Researcher: An exposed strand edge needs hydrogen bonds, while the greasy side chains between it and a neighbouring helix need cover. That is the problem posed by this site on L antigen family member 3, from jawed vertebrates.

Target sequence: MAATDGERNLDTGQLEFSLDVPFPSPRDASIALRSLSPDREPRRSGISKHLALSGSTLTAKWSADEARILRVSVNSFLDHLTLVMETMEMFGLPETP

Starting minibinder: SRELRRLIEEVRRIGEELVEEMEEGEYTPAEVSELAELVVRTAEEANRAMERAGIRPFRVSMRMGGLTKGDIEAVKEMARVVFNFLVRLVRSQ

Here is the predicted structure of the unmutated complex.
Amino acid sequence: MAATDGERNLDTGQLEFSLDVPFPSPRDASIALRSLSPDREPRRSGISKHLALSGSTLTAKWSADEARILRVSVNSFLDHLTLVMETMEMFGLPETP
Amino acid sequence: SRELRRLIEEVRRIGEELVEEMEEGEYTPAEVSELAELVVRTAEEANRAMERAGIRPFRVSMRMGGLTKGDIEAVKEMARVVFNFLVRLVRSQ
């Protein structure tokens, strides 16, 4: 699903960013979701992050007060995502029939 | 494989060319949104290269409003983060 050009929330003025990350299966996407826990965004940080599943796709959406805060959160997420994907590939656990 | 290594270099080259263009340009506040759109279009070029190699691409969306000239460096850094991730994604395949 293509993200629409989001209208900036007139009340907040927040920046938005989103990613769709495909996985080989809905199960792999679910495992990744649990590993990437959403608890890292405290209430007063000026940023929110929401993770959701759509079939085999993990969708991540951010809303942030400043671009600098957004960059830090996205970079941290991508670092953890890379590790999760490498861990899944290294062990090959889901490939057992 | 050699084909995967070639793809990694192609994605890296695409991202490096974007960064070079961004560093040589001067942008007005009105042009910051155009820069964000350029990042998205360039990421889709990398996605097409991955698709040709049989790798499922992911989609990058960036929506920004009210950006100022002070935000341009953050947009540049976001582009670097995204393209570094795309390279790592290809390597993980």
């Amino acid at each position: 699903m293509a993200a629409t050009d989001g209208e900036r929330n007139l009340d907040t003025g927040q920046l938005e960013f989103s990613l769709d990350v495909p996985f080989p299966s809905p199960r792999d996407a679910s495992i990744a979701l649990r590993s990437l826990s959403p608890d890292r965004e405290p209430r007063r940080s000026g940023i929110s992050k929401h993770l959701a599943l759509s079939g085999s796709t993990l969708t991540a959406k951010w809303s942030a007060d400043e671009a600098r805060i957004l960059r830090v959160s996205v970079n941290s997420f991508l670092d953890h995502l890379t590790l999760v994907m490498e861990t899944m590939e290294m062990f090959g656990l889901p490939e057992t029939p | 494989s050699r084909e995967l290594r070639r793809l990694i270099e192609e994605v890296r080259r695409i991202g490096e060319e974007l960064v070079e263009e961004m560093e040589e340009g001067e942008y007005t506040p009105a042009e910051v949104s155009e820069l964000a759109e350029l990042v998205v279009r360039t990421a889709e070029e990398a996605n097409r290269a991955m698709e040709r190699a049989g790798i499922r691409p992911f989609r990058v969306s960036m929506r920004m409003g009210g950006l100022t000239k002070g935000d341009i460096e953050a947009v540049k850094e976001m582009a670097r983060v995204v393209f570094n991730f795309l390279v790592r994604l290809v390597r993980s395949q």

Modeller: The binder lays a strand along target E16, S18 and D20, and sets its third helix against the target helix bearing R71, L78 and M85. The structures and all effects on binding are a model's presumably reasonable guesses, not measurements.

Researcher: Each trial builds on the current lead, initially that starting sequence. Binder L89, in the third helix, rests on target M85. True or false: L89Y would boost affinity.

Modeller: True, predicted affinity goes up, and L89Y is kept. Y89 still meets target M85, and binder F58 gains contact with target L81. The broader ring may seat this end of the interface better.

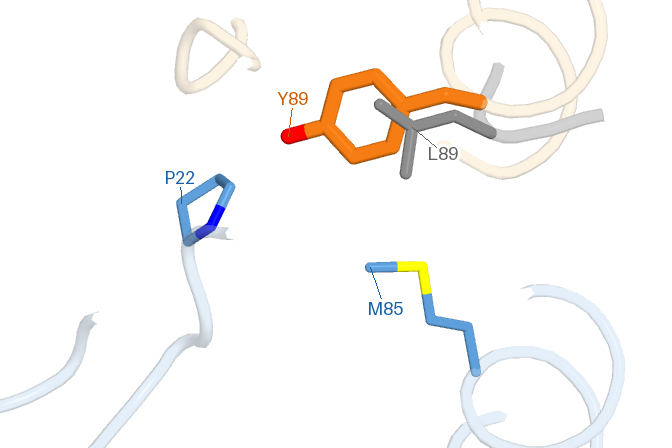
L89Y beside target P22 and M85, with the old side chain gray, the new one orange and target residues blue. Each close-up shows one of several predicted models, with close polar atoms joined by dashes; a bond that most other predictions lack is treated as absent in the text.

Researcher: In the same helix, binder V81 lies against target N75, and binder V82 against target F17. Would V81G+V82I strengthen the grip?

Modeller: Yes, modelled binding strengthens, and both carry forward. G81 only grazes target N75 and L78, while I82 keeps target F17. Binder R59, A74 and F85 gain packing against target D20, R71 and M85, respectively. Redistributing bulk may let the helices settle closer, though neither replacement can be credited alone.

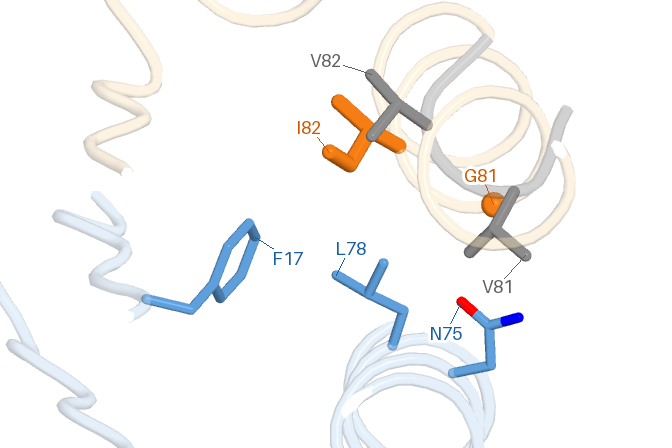
V81G+V82I with target F17, N75 and L78.

Researcher: Binder R59, just before the strand, leans on target D20 and shares a backbone hydrogen bond with it. How does R59K change affinity?

Modeller: It probably lowers it, by the prediction, so R59 stays. Lysine preserves the charge and those contacts. Binder Y89 loses a contact it has in the current lead with target P22, but that offers no clear explanation.

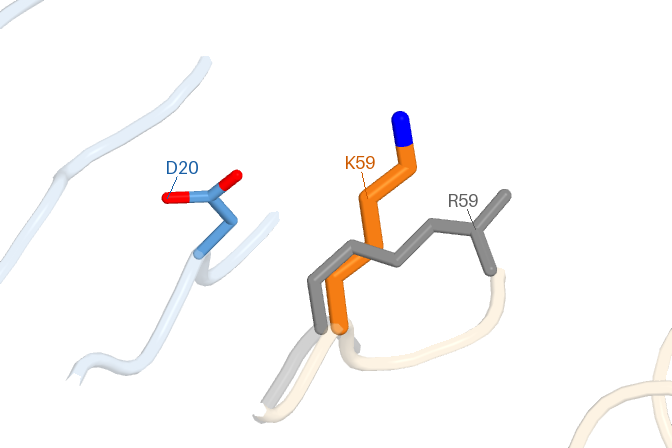
R59K with target D20.

Researcher: Binder M78, in the third helix, nestles against target L70, R71 and V74. Does M78F make this a better binder?

Modeller: No, a far worse one in the model. F78 meets target F17, R71 and V74 but misses L70, and binder A74, F85 and Y89 lose target R71, M85 and P22, respectively. A rigid ring probably disturbs the helix's fit where flexible methionine adapts. M78 stays.

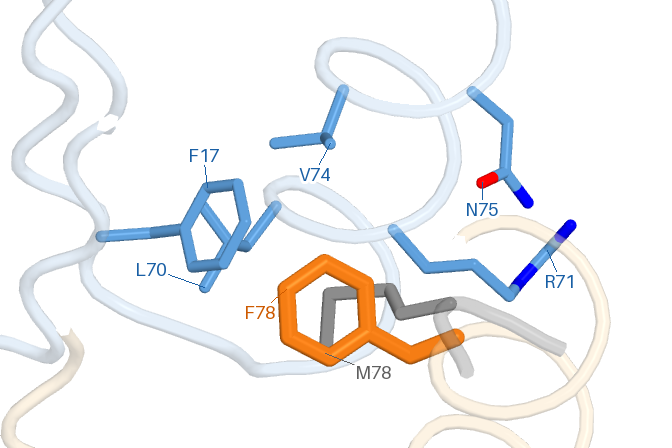
M78F among target F17, L70, R71, V74 and N75.

Researcher: Binder S61, in the strand, pairs its backbone with target S18. Does S61L bring stronger binding than the current lead's?

Modeller: No, computed binding roughly matches it, so serine remains. Leucine makes the same hydrogen bond, which needs no particular side chain and may explain the tolerance.

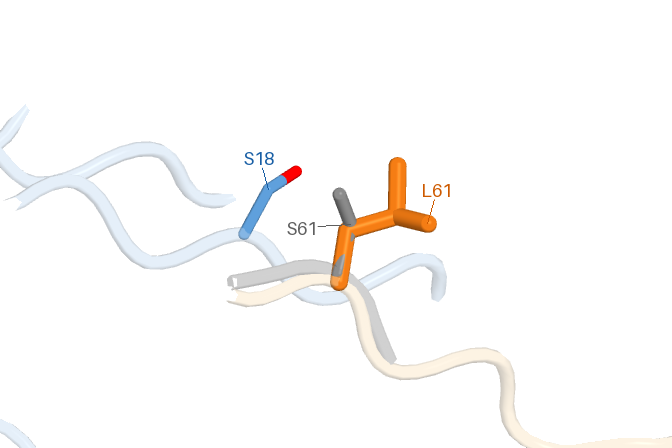
S61L with target S18.

Researcher: Binder S33, in the second helix, just brushes target R8. True or false: S33R would raise affinity.

Modeller: False; predicted affinity goes down, and the replacement is dropped. R33 finds no lasting contact with the target, leaving the cause uncertain.

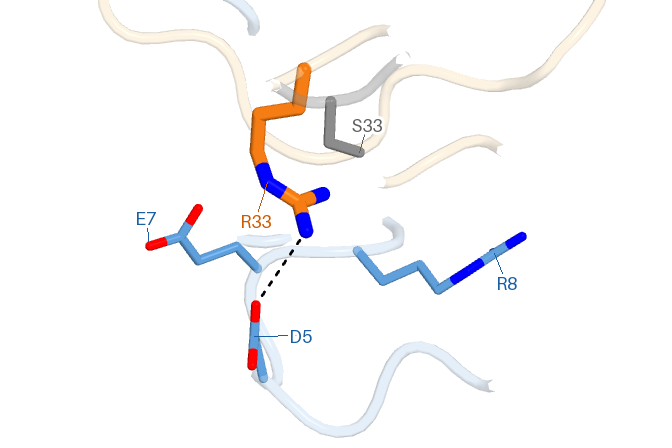
S33R with target D5, E7 and R8.

Researcher: Would S33W, at that same position skimming target R8, tighten the grip?

Modeller: No, the modelled grip weakens, so S33 stays. Tryptophan also lacks a steady partner. With both a charged and a neutral replacement faring worse, bulk is a likelier cause than charge repulsion.

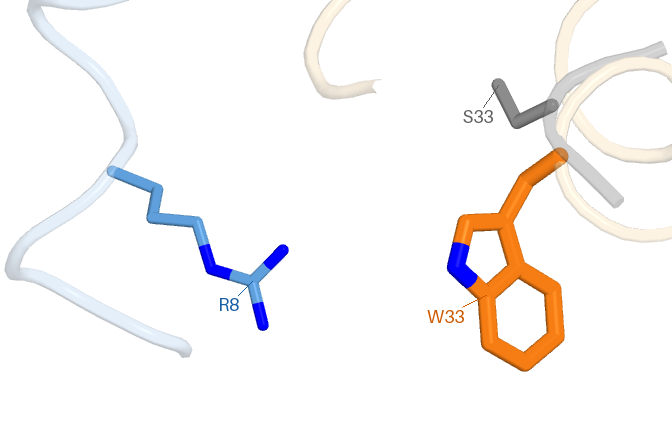
S33W with target R8.

Researcher: Binder E20, in the first helix, has no stable target contact. How does E20R change affinity?

Modeller: It is expected to leave it about unchanged, and is not kept. R20 has no stable contact either, probably making the charge reversal immaterial. Binder Y89 loses target P22 here without evident cost.

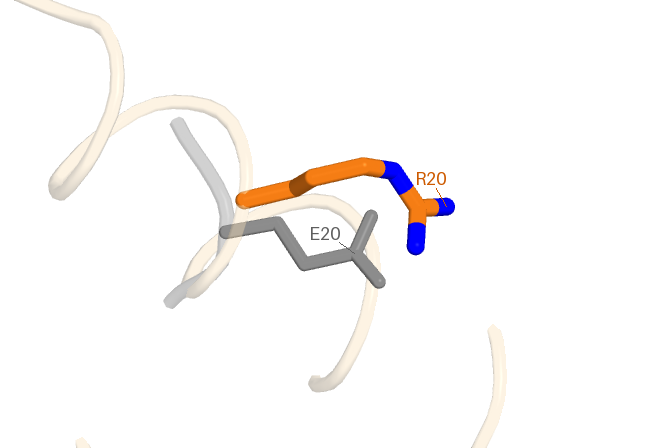
E20R, with no target residue near enough to draw.

Researcher: Binder P57, in the loop before the strand, grazes target D20 and P22, while binder Y89 covers target P22 and M85. Does P57S+Y89I make a better binder?

Modeller: No, a far worse one is predicted, so neither is kept. S57 only skims target P22, I89 retains just target M85, and binder F58 loses target L19. A looser loop, the missing aromatic ring or both could be responsible.

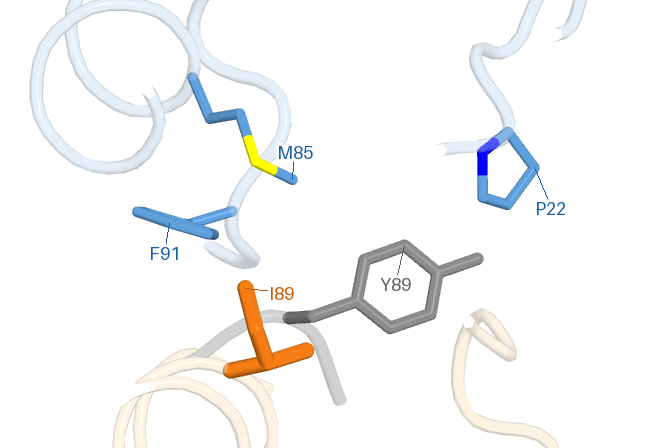
Y89I with target P22, M85 and F91.

Researcher: Binder G65, in the loop after the strand, lightly touches target L15. Does G65P give stronger binding than the current lead's?

Modeller: Yes, stronger binding is predicted, and G65P carries forward. Proline brushes target N9, L10, D11, Q14 and L15, although binder L67 loses target L15 and binder Y89 loses target P22. Proline restricts the backbone, so it may hold the loop in a suitable shape.

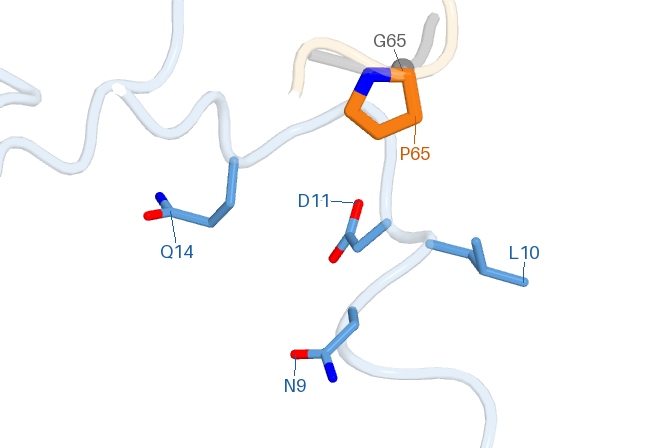
G65P with target N9, L10, D11 and Q14.

Researcher: Binder I72 sits in the third helix without a steady target partner. True or false: I72K would boost affinity.

Modeller: False; computed affinity stays level, and I72 remains. Binder L67 regains target L15, but lysine itself stays out of the interface, which probably explains the indifference.

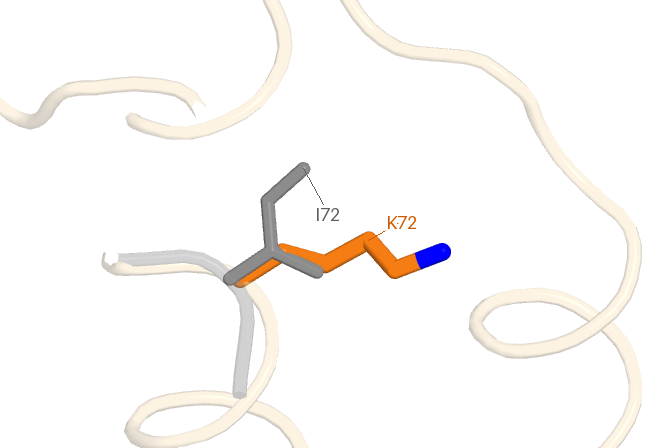
I72K, with no target residue close enough to show.

Researcher: Binder R56, in the loop before the strand, lies against target P22. Would R56V strengthen the grip?

Modeller: No, predicted binding stays roughly where it is, so R56 is retained. Valine also meets target P22, suggesting that this contact needs no positive charge.

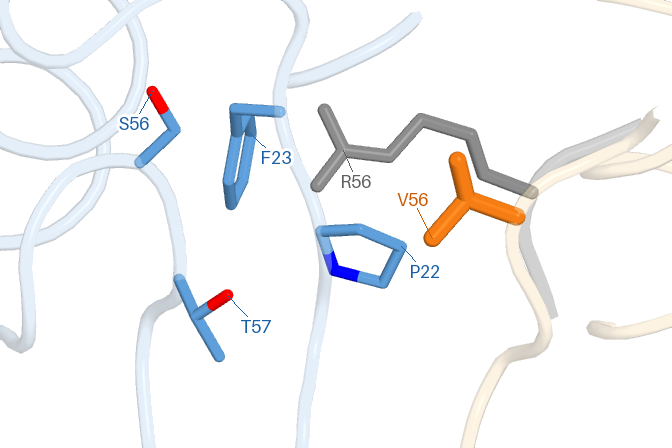
R56V with target P22, F23, S56 and T57.

Researcher: Binder M64, just past the strand, contacts target L15 and L70. How does M64L change affinity?

Modeller: Probably very little, according to the model, and M64 stays. Leucine keeps target L15 but loses L70, so that longer reach seems dispensable.

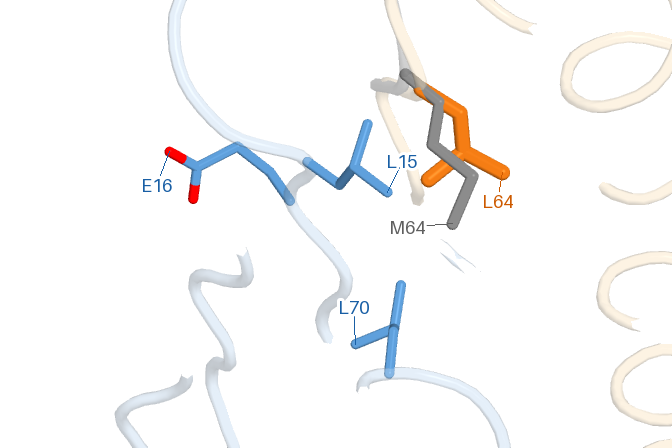
M64L with target L15, E16 and L70.

Researcher: Binder R88, in the third helix, rests on target T82 and forms a salt bridge with target E86. The binder's terminal Q93 has no steady contact. Does R88M+Q93F improve the binder?

Modeller: No, it is predicted to be much the same, and neither is adopted. M88 keeps target T82 without the salt bridge, and F93 finds no partner. Unless the replacements offset each other, that bridge probably adds little.

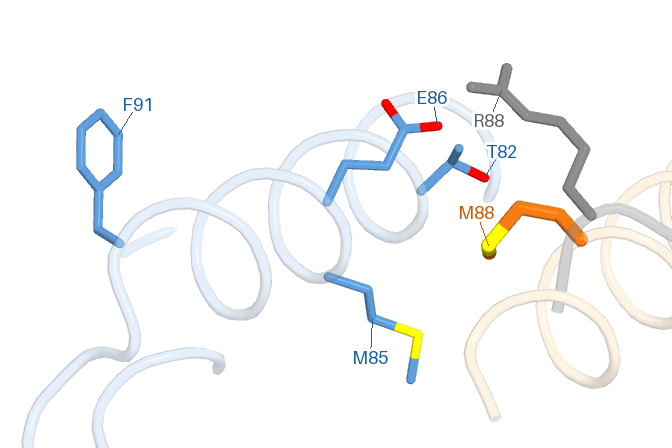
R88M with target T82, M85, E86 and F91.

Researcher: Binder P57 still only skims target D20 and P22. Does P57L bring stronger binding than the current lead's?

Modeller: No, modelled binding about matches it, and P57 stays. Leucine makes the same glancing contacts. Proline therefore seems inessential here, although that does not establish that serine is harmless.

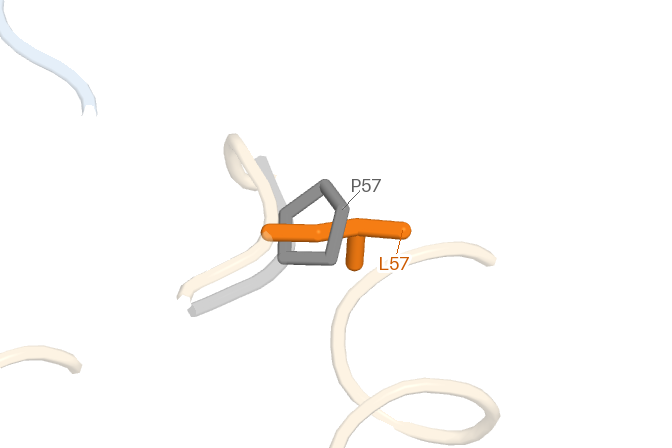
P57L, with no target residue within drawing range.

Researcher: Binder R56 leans on target P22, and binder P65 brushes target N9, L10, D11, Q14 and L15. True or false: R56M+P65Y would raise affinity.

Modeller: False; predicted affinity falls sharply, and both are dropped. M56 keeps target P22, while Y65 grazes only target D11 and L15. Binder R88 trades target T82 for F91, and binder Y89 regains target P22. Given the tolerance for R56V, losing proline's constraint is the likelier cause, but this trial cannot separate the two.

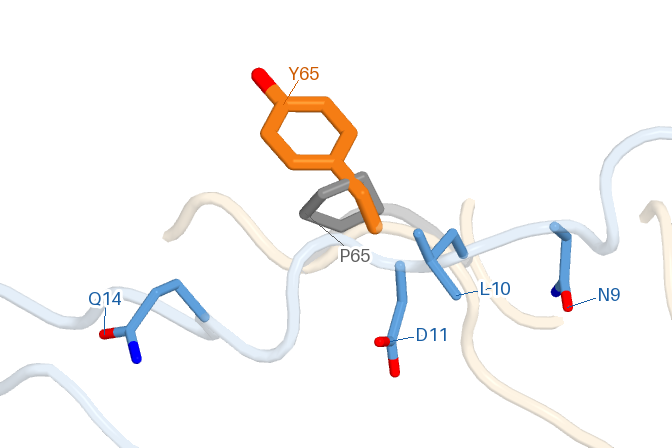
P65Y with target N9, L10, D11 and Q14.

Researcher: Would R56I alone, at that binder position against target P22, strengthen the grip?

Modeller: No, computed binding hardly moves, so R56 remains. Isoleucine preserves the contact as valine does, suggesting that a hydrocarbon surface is enough.

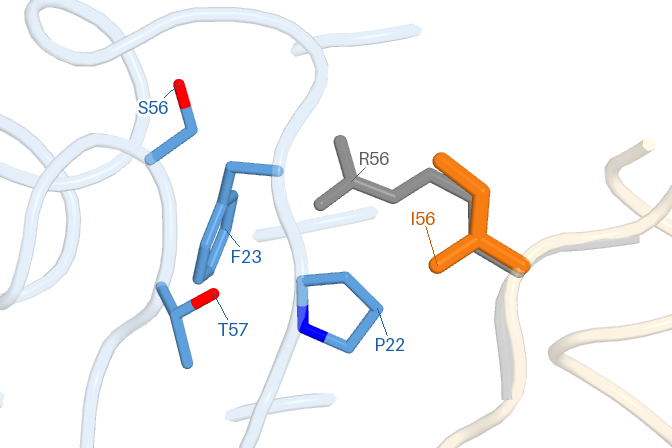
R56I with target P22, F23, S56 and T57.

Researcher: Binder F58, in the loop before the strand, is tucked against target L19, V21, L78 and L81. How does F58N change affinity?

Modeller: It probably raises it, by the prediction, and F58N is kept. Asparagine gives up that packing and hydrogen bonds to the backbone of target D20. Binder S61 adds a hydrogen bond to target S18, and binder F85 and Y89 gain target V21 and P22, respectively. Binder V60 loses target L19, and binder M64 loses target L70. A small polar group may suit the strand edge better, while binder F85 takes over some hydrophobic cover.

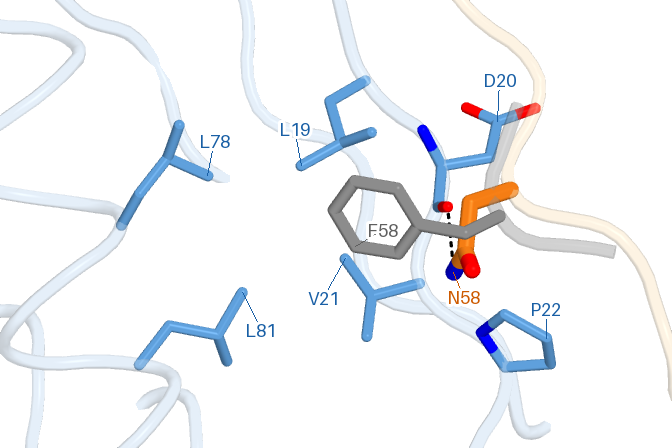
F58N with target L19, D20, V21, P22, L78 and L81.

Researcher: Which design ranks highest overall?

Modeller: The one carrying F58N+G65P+V81G+V82I+L89Y. It is predicted to bind far better than the start, with a confidently modelled interface.

Final sequence: SRELRRLIEEVRRIGEELVEEMEEGEYTPAEVSELAELVVRTAEEANRAMERAGIRPNRVSMRMPGLTKGDIEAVKEMARGIFNFLVRYVRSQ

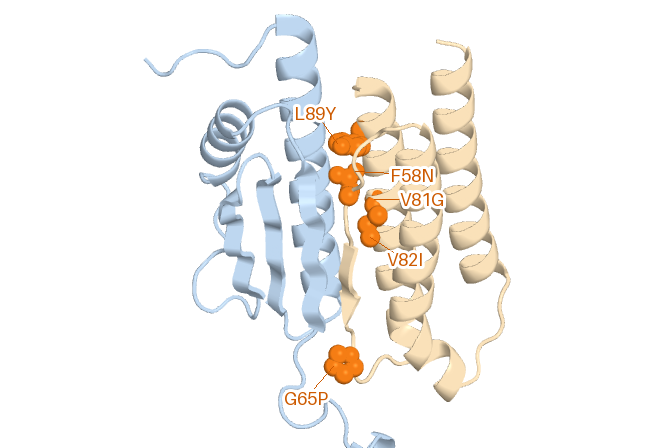
The whole final complex, with the target pale blue, the binder pale orange and side chains that differ from the start as orange spheres.

Researcher: What does this target want from a binder?

Modeller: The predictions favor backbone pairing from binder R59, S61 and R63 to target D20, S18 and E16, flanked by a small hydrogen-bonding side chain at binder position 58 and proline at 65. Beside that polar seam they favor hydrophobic cover. Binder V60, M62 and I82 gather on target F17, as does flexible M78, which also reaches target L70, R71 and V74. Glycine at binder position 81 does well together with I82. Aromatic rings complete the surface, with binder F85 on target V21, L78, L81 and M85, and binder Y89 on target P22 and M85.

On the binder, the predictions disfavor phenylalanine at 78, bulky residues at 33, lysine at 59, and the pairs P57S+Y89I and R56M+P65Y. They leave some freedom at 20, 56, 57, 61, 64 and 72, where the single replacements tried make little difference.